The target is the outer membrane lipoprotein Blc. Its binding site is made mostly of loops rich in aromatic residues and proline.

Target sequence: MKIRRKTSLTAMTLLTALLHAGCAGVPDGVQVVAGFELDRYLGTWYEIARFDHSFERGMTNVTANYSMRDDGGVSVVNRGYDVRKDRWDDASGKAYFVGEPDVGQLKVSFFGPFYGGYNIIELDQNRYQYALVAGPDRGYLWILARSPKLDQDVLSALVNKAKNLNFPTDELIYVDHTAPK

Starting minibinder, 63 residues: MMTKEELIKKIIEEVKILGGAISLYEDDEPITDDKNYEELRKEVSTWDNERLEKFLEYLKKMR

The two are predicted to dock like this:
């Protein structure tokens, strides 16, 4: 049972609550992009860098594919090569906007009914060729690109932005996209 | 192997370790307080052991 209360707008009370309440699934002090256009974000992304987590540990050639669902959400298919097991693995999930569809704040589920944050904190607004994505806290970060190699100046800028936002960028794993053995 | 009660206990423990990285349903509220843990317990108590085991494995992968 969900209970939602409509709060009366008084500028002072609402502003104070918004400034001190963490947005669910967004790391404190991190802003998501505005002017987001989902249709330009769909398709395949290469994972250039990540933090280490069991769900993709030891994987190379990691990609994500985003497409529209019939319910208006986003179908997510993550795929990677597990070097230790000598096999490709994939995971399927779904994503929805937390708020307005032009704000880069989404939530992703790979095991219903549970969701985790997917926060686009930097994006190539001109050509949608790269993105910096934060999860629900500073332990989750991805650098995504439309090709398996990202221009070094762009990569350095994305890493520096994450570093200035206090992500532990020294722990980033850079993903190998050469052909698996 | 583990009873349903043991699986649920471990699921709650894993969610506490994740520290709000997961929310229940489409609401944005992370699972970080006693009310939310009770709602989590209520949800997973309706599941069979196979689903509980798969969820526990999933949570451990999120770390």
């Amino acid at each position: 049972m969900k209970i939602r209360r409509k709060t009366s707008l008084t500028a002072m009370t609402l502003l104070t609550a918004l400034l001190h309440a963490g947005c669910a699934g967004v790391p404190d002090g991190v802003q998501v992009v505005a002017g987001f256009e989902l249709d330009r974000y769909l398709g395949t992304w290469y994972e250039i860098a990540r933090f280490d987590h069991s769900f993709e540990r030891g994987m190379t050639n990691v990609t994500a594919n985003y497409s529209m669902r019939d319910d208006g959400g986003v179908s997510v298919v993550n795929r990677g090569y597990d070097v230790r097991k000598d096999r490709w693995d994939d995971a399927s999930g779904k994503a929805y906007f937390v708020g307005e569809p032009d704000v880069g704040q989404l939530k992703v589920s790979f095991f219903g009914p549970f969701y985790g944050g997917y926060n686009i904190i930097e994006l190539d607004q001109n050509r949608y060729q790269y993105a910096l994505v934060a999860g629900p806290d500073r332990g989750y970060l991805w650098i995504l690109a439309r090709s398996p190699k990202l221009d070094q100046d762009v990569l350095s800028a994305l890493v520096n932005k994450a570093k200035n936002l206090n992500f532990p960028t020294d722990e980033l794993i850079y993903v190998d996209h050469t052909a698996p053995k | 192997m583990m009873t349903k009660e043991e699986l649920i206990k471990k699921i709650i423990e894993e969610v506490k370790i994740l520290g709000g990285a997961i929310s229940l349903y489409e609401d944005d509220e992370p699972i970080t307080d006693d009310k939310n843990y009770e709602e989590l317990r209520k949800e997973v108590s309706t599941w069979d052991n196979e689903r509980l085991e798969k969820f526990l494995e999933y949570l451990k992968k999120m770390r």

All structures and outcomes here are computed predictions, not measurements, and real binding may differ.

## Trial 1: S23K/D28Y/I31E

Binder Ser23 shares a backbone hydrogen bond with target Tyr115, Asp28 grazes target Lys107, and Ile31 rests on target Phe114. Does S23K/D28Y/I31E enhance affinity over the starting design?

Prediction: No, it diminishes it. The variant cannot be placed reliably, perhaps because Glu31 brings charge to a hydrophobic contact.

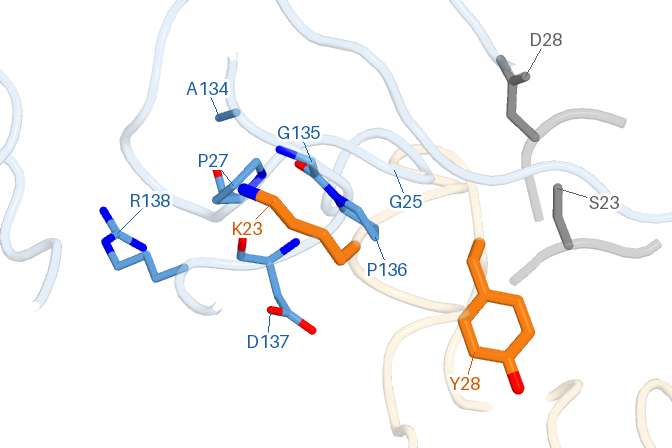
S23K and D28Y overlaid on the earlier pose, with old side chains gray, new ones orange, and target residues, including Pro136 and Asp137, blue. Dashes in these pictures mark polar contacts in a single prediction; the text goes by what most predictions agree on, which may be fewer bonds.

## Trial 2: E26Q/D27S/E43W

Binder Glu26 lies against target Tyr115 and bonds through its backbone to target Lys107, which Asp27 brushes. Binder Glu43 meets target Pro113. Would you expect E26Q/D27S/E43W to loosen the hold?

Prediction: Yes, it loosens. No dependable pose emerges; tryptophan may be too bulky beside target Pro113.

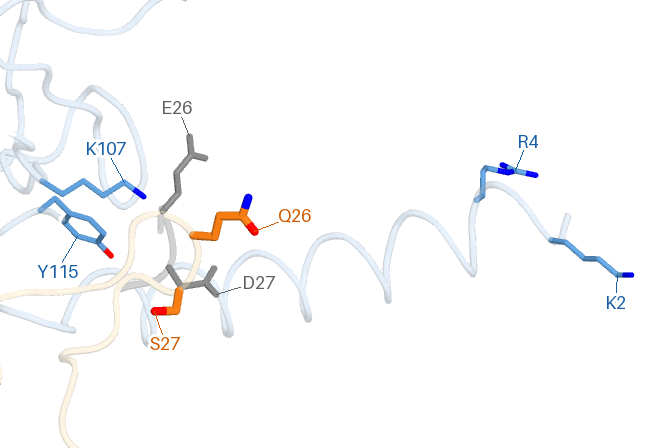
E26Q and D27S with target Lys107 and Tyr115.

## Trial 3: D28M/I31G

Binder Asp28 skims target Lys107, and Ile31 contacts target Phe114. Is D28M/I31G worth synthesizing for tighter binding?

Prediction: No, it probably binds worse. Its placement is uncertain. Both variants lacking Ile31 suffer, suggesting its hydrophobic bulk matters, but both also replace Asp28.

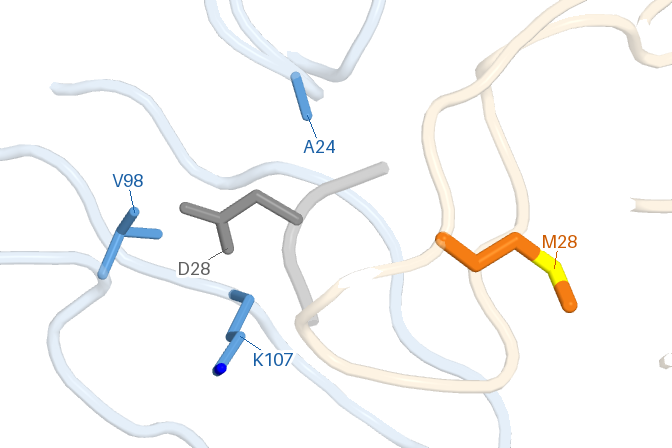
D28M overlaid on the earlier pose, with target Ala24, Val98 and Lys107.

## Trial 4: A21V/I22L/E26K

In the binder's loop, Ala21 meets target Pro136 and Tyr140, Ile22 target Phe114, and Glu26 target Lys107 and Tyr115. Does A21V/I22L/E26K leave binding better or worse?

Prediction: Far better, and this becomes the best design so far. Val21 keeps alanine's partners, Leu22 only grazes target Tyr115 and Gly116, and Lys26 has no lasting contact. Binder Tyr25 shifts its packing from target Pro113 to Lys107 and Tyr115, while binder Pro30 and Ile31 lose their contacts. Valine may fill its hydrophobic patch better, though no mutation is tested alone.

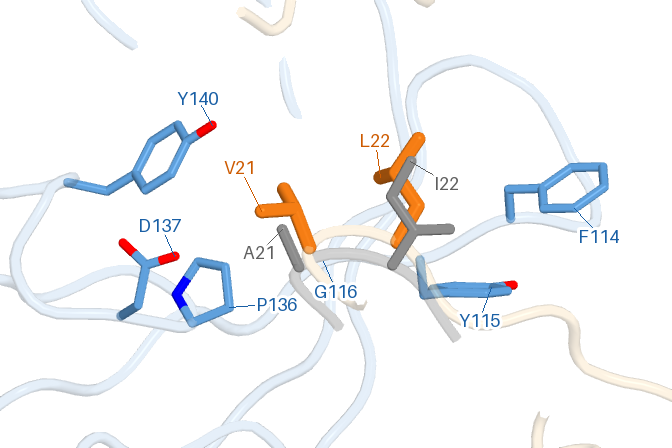
A21V and I22L with target Phe114, Tyr115, Pro136 and Tyr140.

## Trial 5: L22Y/Y58L

Binder Leu22 brushes target Tyr115 and Gly116, while Tyr58, in helix 3, lies against target Phe110 and Phe111. Could L22Y/Y58L give a tighter hold?

Prediction: No, a far looser one. There is no trustworthy pose. Leu58 may cover the two rings poorly, or Tyr22 may crowd the loop.

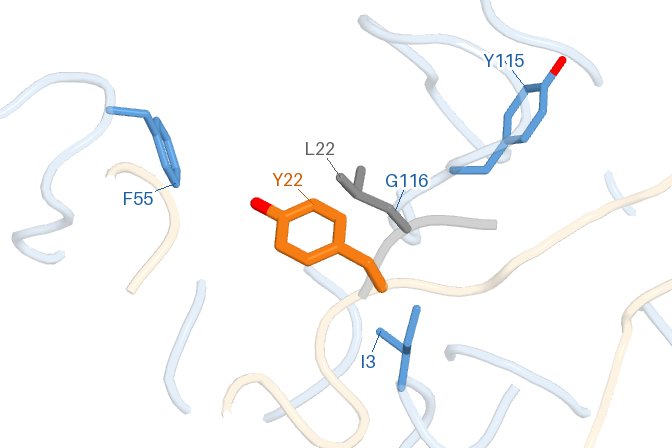
L22Y with target Phe55, Tyr115 and Gly116.

## Trial 6: S23M/E43D

Binder Ser23 pairs backbones with target Tyr115, and Glu43, in helix 2, leans on target Pro113. Does S23M/E43D enhance affinity over the best design so far?

Prediction: No, it diminishes it. Met23 keeps the backbone bond and reaches target Ala24, but Asp43 loses contact. Aspartate, one carbon shorter, probably cannot reach the proline.

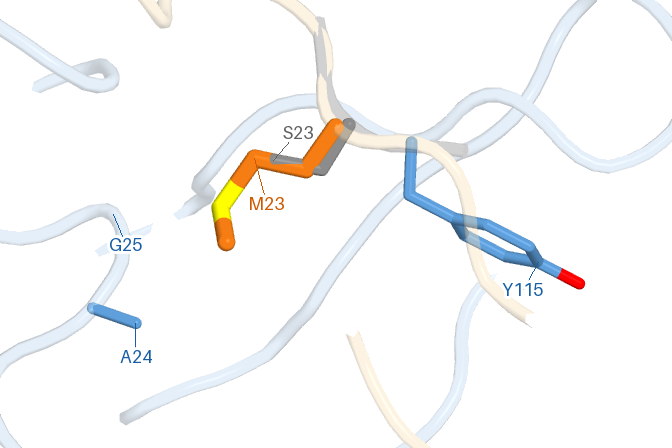
S23M with target Ala24, Gly25 and Tyr115.

## Trial 7: V44D/W47G/R63Y

Binder Val44 skims target Phe114, Trp47 covers target Phe111 and Phe114, and Arg63's backbone bonds to target His53 and Ser54. Would you expect V44D/W47G/R63Y to loosen the hold?

Prediction: Yes, greatly. The binder finds no convincing position. Removing a large ring and adding charge nearby probably spoils the surface that receives the phenylalanines.

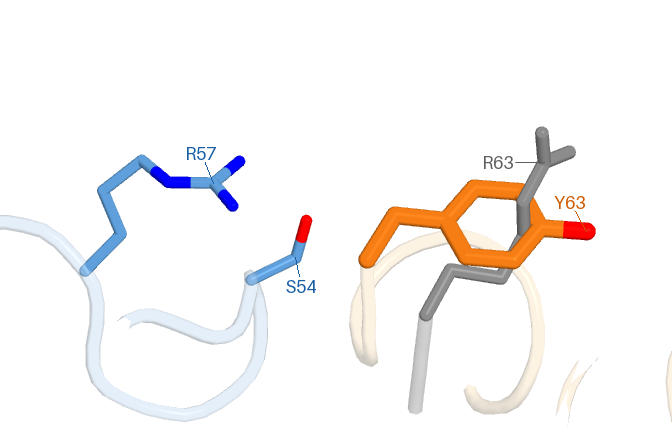
R63Y overlaid on the earlier pose, with target Ser54 and Arg57.

## Trial 8: L24K/E43D/K61F

Binder Leu24 sits on target Pro113 and Phe114, and Glu43 shares that proline. Binder Lys61 pairs backbones with target Ser54 and Phe55, also packing against the latter. Is L24K/E43D/K61F worth making for tighter binding?

Prediction: No, it probably binds far worse. The pose is unresolved. Charged Lys24 and shorter Asp43 may both undermine packing around the proline.

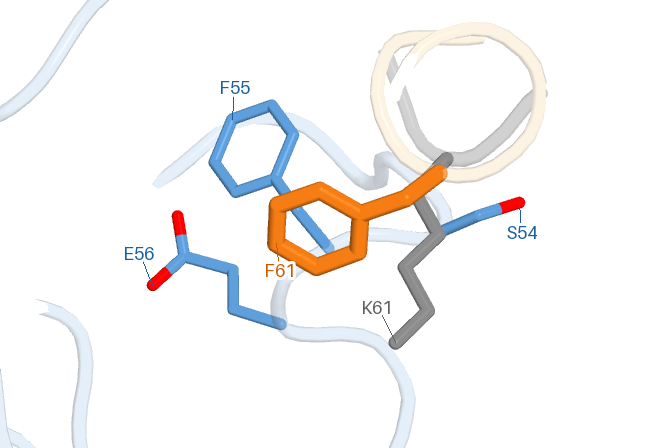
K61F overlaid on the earlier pose, with target Ser54, Phe55 and Glu56.

## Trial 9: L22I/S23Y/K26S

Binder Leu22 grazes target Tyr115 and Gly116, Ser23 bonds to that tyrosine's backbone, and Lys26 has no regular partner. Does L22I/S23Y/K26S leave binding better or worse?

Prediction: Worse. Binder Ile22 and Ile31 regain target Phe114, and Tyr23 keeps the bond while touching target Ala24, Lys107, Tyr115 and Gly116. Binder Asp28 forms a salt bridge to that lysine. However, binder Leu24 leaves target Pro113, which may outweigh these additions.

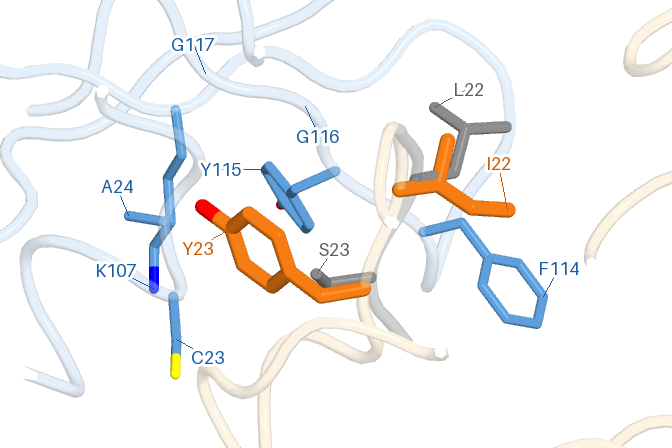
S23Y and L22I with target Ala24, Lys107, Phe114 and Tyr115.

## Trial 10: I12V/K54E

Binder Ile12, in helix 1, has no lasting target contact; Lys54, in helix 3, lies on target Phe111. Could I12V/K54E tighten the hold?

Prediction: Yes, and both mutations carry forward. Val12 stays off the target and Glu54 still meets the ring, so contacts do not explain the gain.

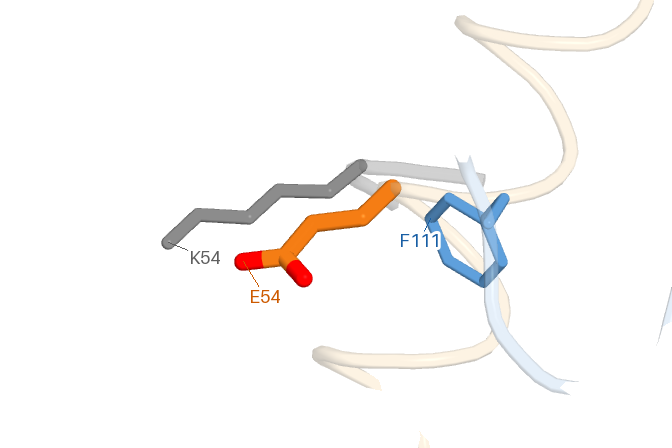
K54E with target Phe111.

## Trial 11: K9E/K26P/D27N

Binder Lys9, in helix 1, and loop residues Lys26 and Asp27 all lack consistent target contacts. Does K9E/K26P/D27N enhance affinity?

Prediction: Yes, making this the best design so far. The new residues also stay clear, but binder Tyr25 trades packing on target Lys107 for Pro113, Ile31 regains target Phe114, and Lys61 settles against target Ser54. Proline may stiffen the loop in a useful shape.

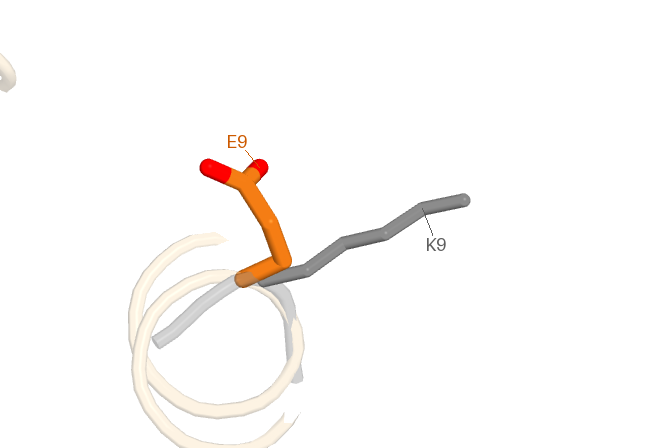
K9E, with no target residue close enough to draw.

## Trial 12: E54M/M62D/R63P

Binder Glu54 touches target Phe111, and Met62 target Phe55. The backbones of binder Met62 and Arg63 bond to target Tyr140 and His53, respectively. Would you expect E54M/M62D/R63P to loosen the hold?

Prediction: Yes, greatly. Met54 keeps its partner, but Asp62 only brushes target His53 and Ser54, Pro63 disengages, and binder Lys61 stops packing against target Ser54. The binder's tail has probably lost its anchor.

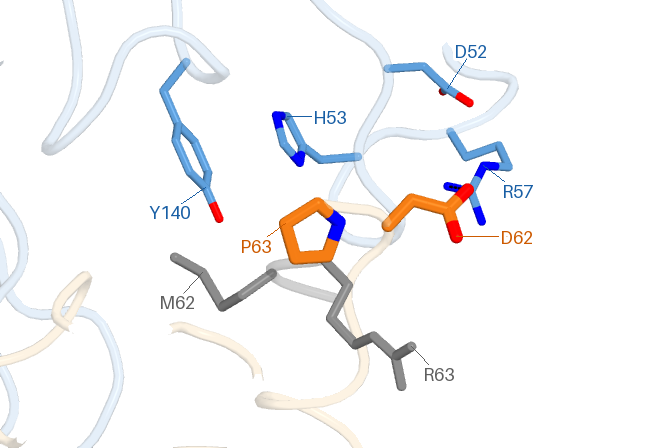
M62D and R63P, the old binder overlaid on the new pose, with target His53 and Tyr140.

## Trial 13: L18M/Y25R

Binder Leu18, in helix 1, skims target Tyr140. Binder Tyr25 rests on target Pro113 and Tyr115 and pairs backbones with the proline. Is L18M/Y25R worth synthesizing for tighter binding?

Prediction: No, it probably binds far worse. Met18 loses contact, and Arg25 merely grazes target Lys107, Pro113 and Tyr115. Binder Asp28 loses its salt bridge to that lysine, although binder Ser23 and Pro26 gain hydrogen bonds to it and Pro26 meets target Tyr115. Losing Tyr25's ring and backbone bond likely dominates.

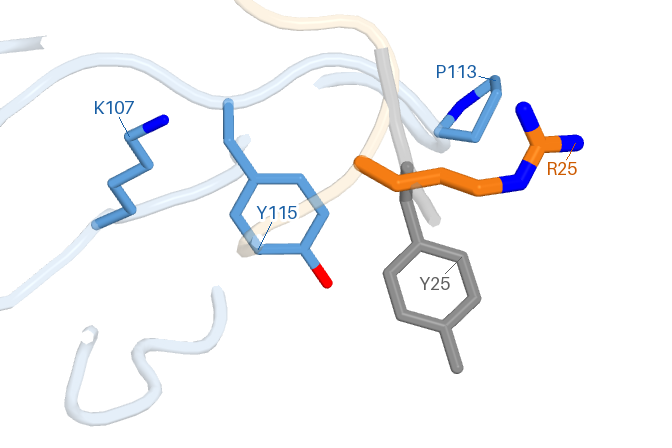
Y25R with target Lys107, Pro113 and Tyr115.

## Trial 14: L22F/L24F/E54Y

Binder Leu22 brushes target Tyr115 and Gly116, Leu24 covers target Pro113 and Phe114, and Glu54 meets target Phe111. Does L22F/L24F/E54Y leave binding better or worse?

Prediction: Far worse. Both new phenylalanines touch target Phe114, and Tyr54 keeps target Phe111. Binder positions 24 and 25 stop packing against target Pro113, with Tyr25 turning to target Lys107. The added rings may distort the loop.

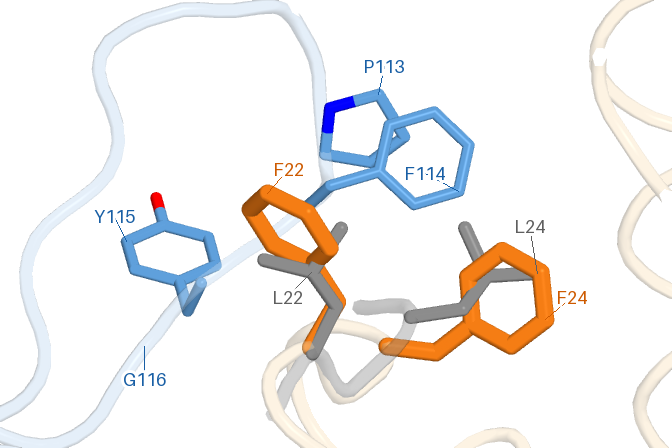
L24F and L22F with target Pro113, Phe114 and Tyr115.

## Trial 15: E54Y/K60H

In binder helix 3, Glu54 lies on target Phe111 and Lys60 grazes target Ser54. Could E54Y/K60H tighten the hold?

Prediction: No, it loosens. Both positions keep their contacts, but binder Lys61 stops packing against target Ser54, and Arg63's backbone bond moves from target His53 to Ser54. This rearranged tail may be responsible.

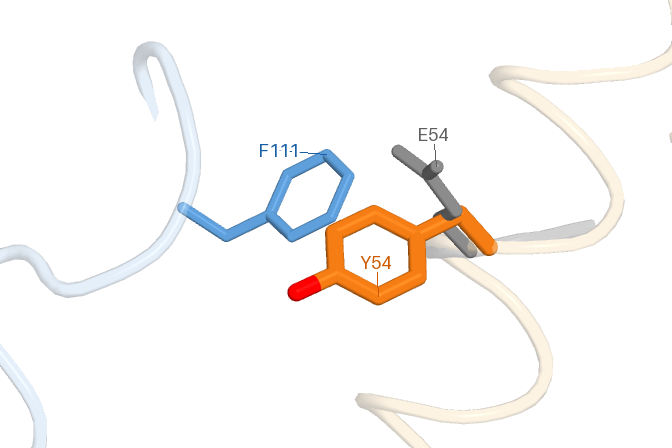
E54Y with target Phe111.

## What the target wants

The best design overall comes from trial 11. It carries K9E/I12V/A21V/I22L/E26P/D27N/K54E and is predicted to bind far better than the start, with a confidently modelled interface.

Final sequence: MMTKEELIEKIVEEVKILGGVLSLYPNDEPITDDKNYEELRKEVSTWDNERLEEFLEYLKKMR

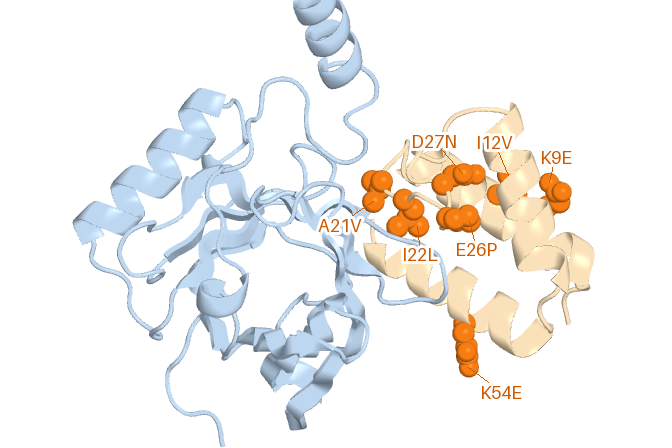
The final complex, with the target pale blue, the binder pale orange, and side chains that differ from the start as orange spheres.

The predictions favor a hydrophobic cradle for target Phe110, Phe111, Pro113 and Phe114. The binder supplies aliphatic side chains at 24, 31, 40 and 44, aromatics at 25, 47, 55 and 58, and the long chains of Glu43, Arg51 and Glu54. Binder Ser23 and Tyr25 add backbone hydrogen bonds, within a loop containing Leu22 and Pro26.

Around that core, they favor binder Val21 against target Pro136 and Tyr140, and acidic Asp28 beside target Lys107. Binder Lys61 and Met62 lie on target Phe55, while the tail's backbone bonds to target His53, Phe55 and Tyr140.

They disfavor charge or glycine replacing the cradle's hydrophobic residues, rings at binder positions 22 to 24, a shorter side chain at 43, and aspartate and proline in the tail. Because mutations come in groups, each preference remains an inference.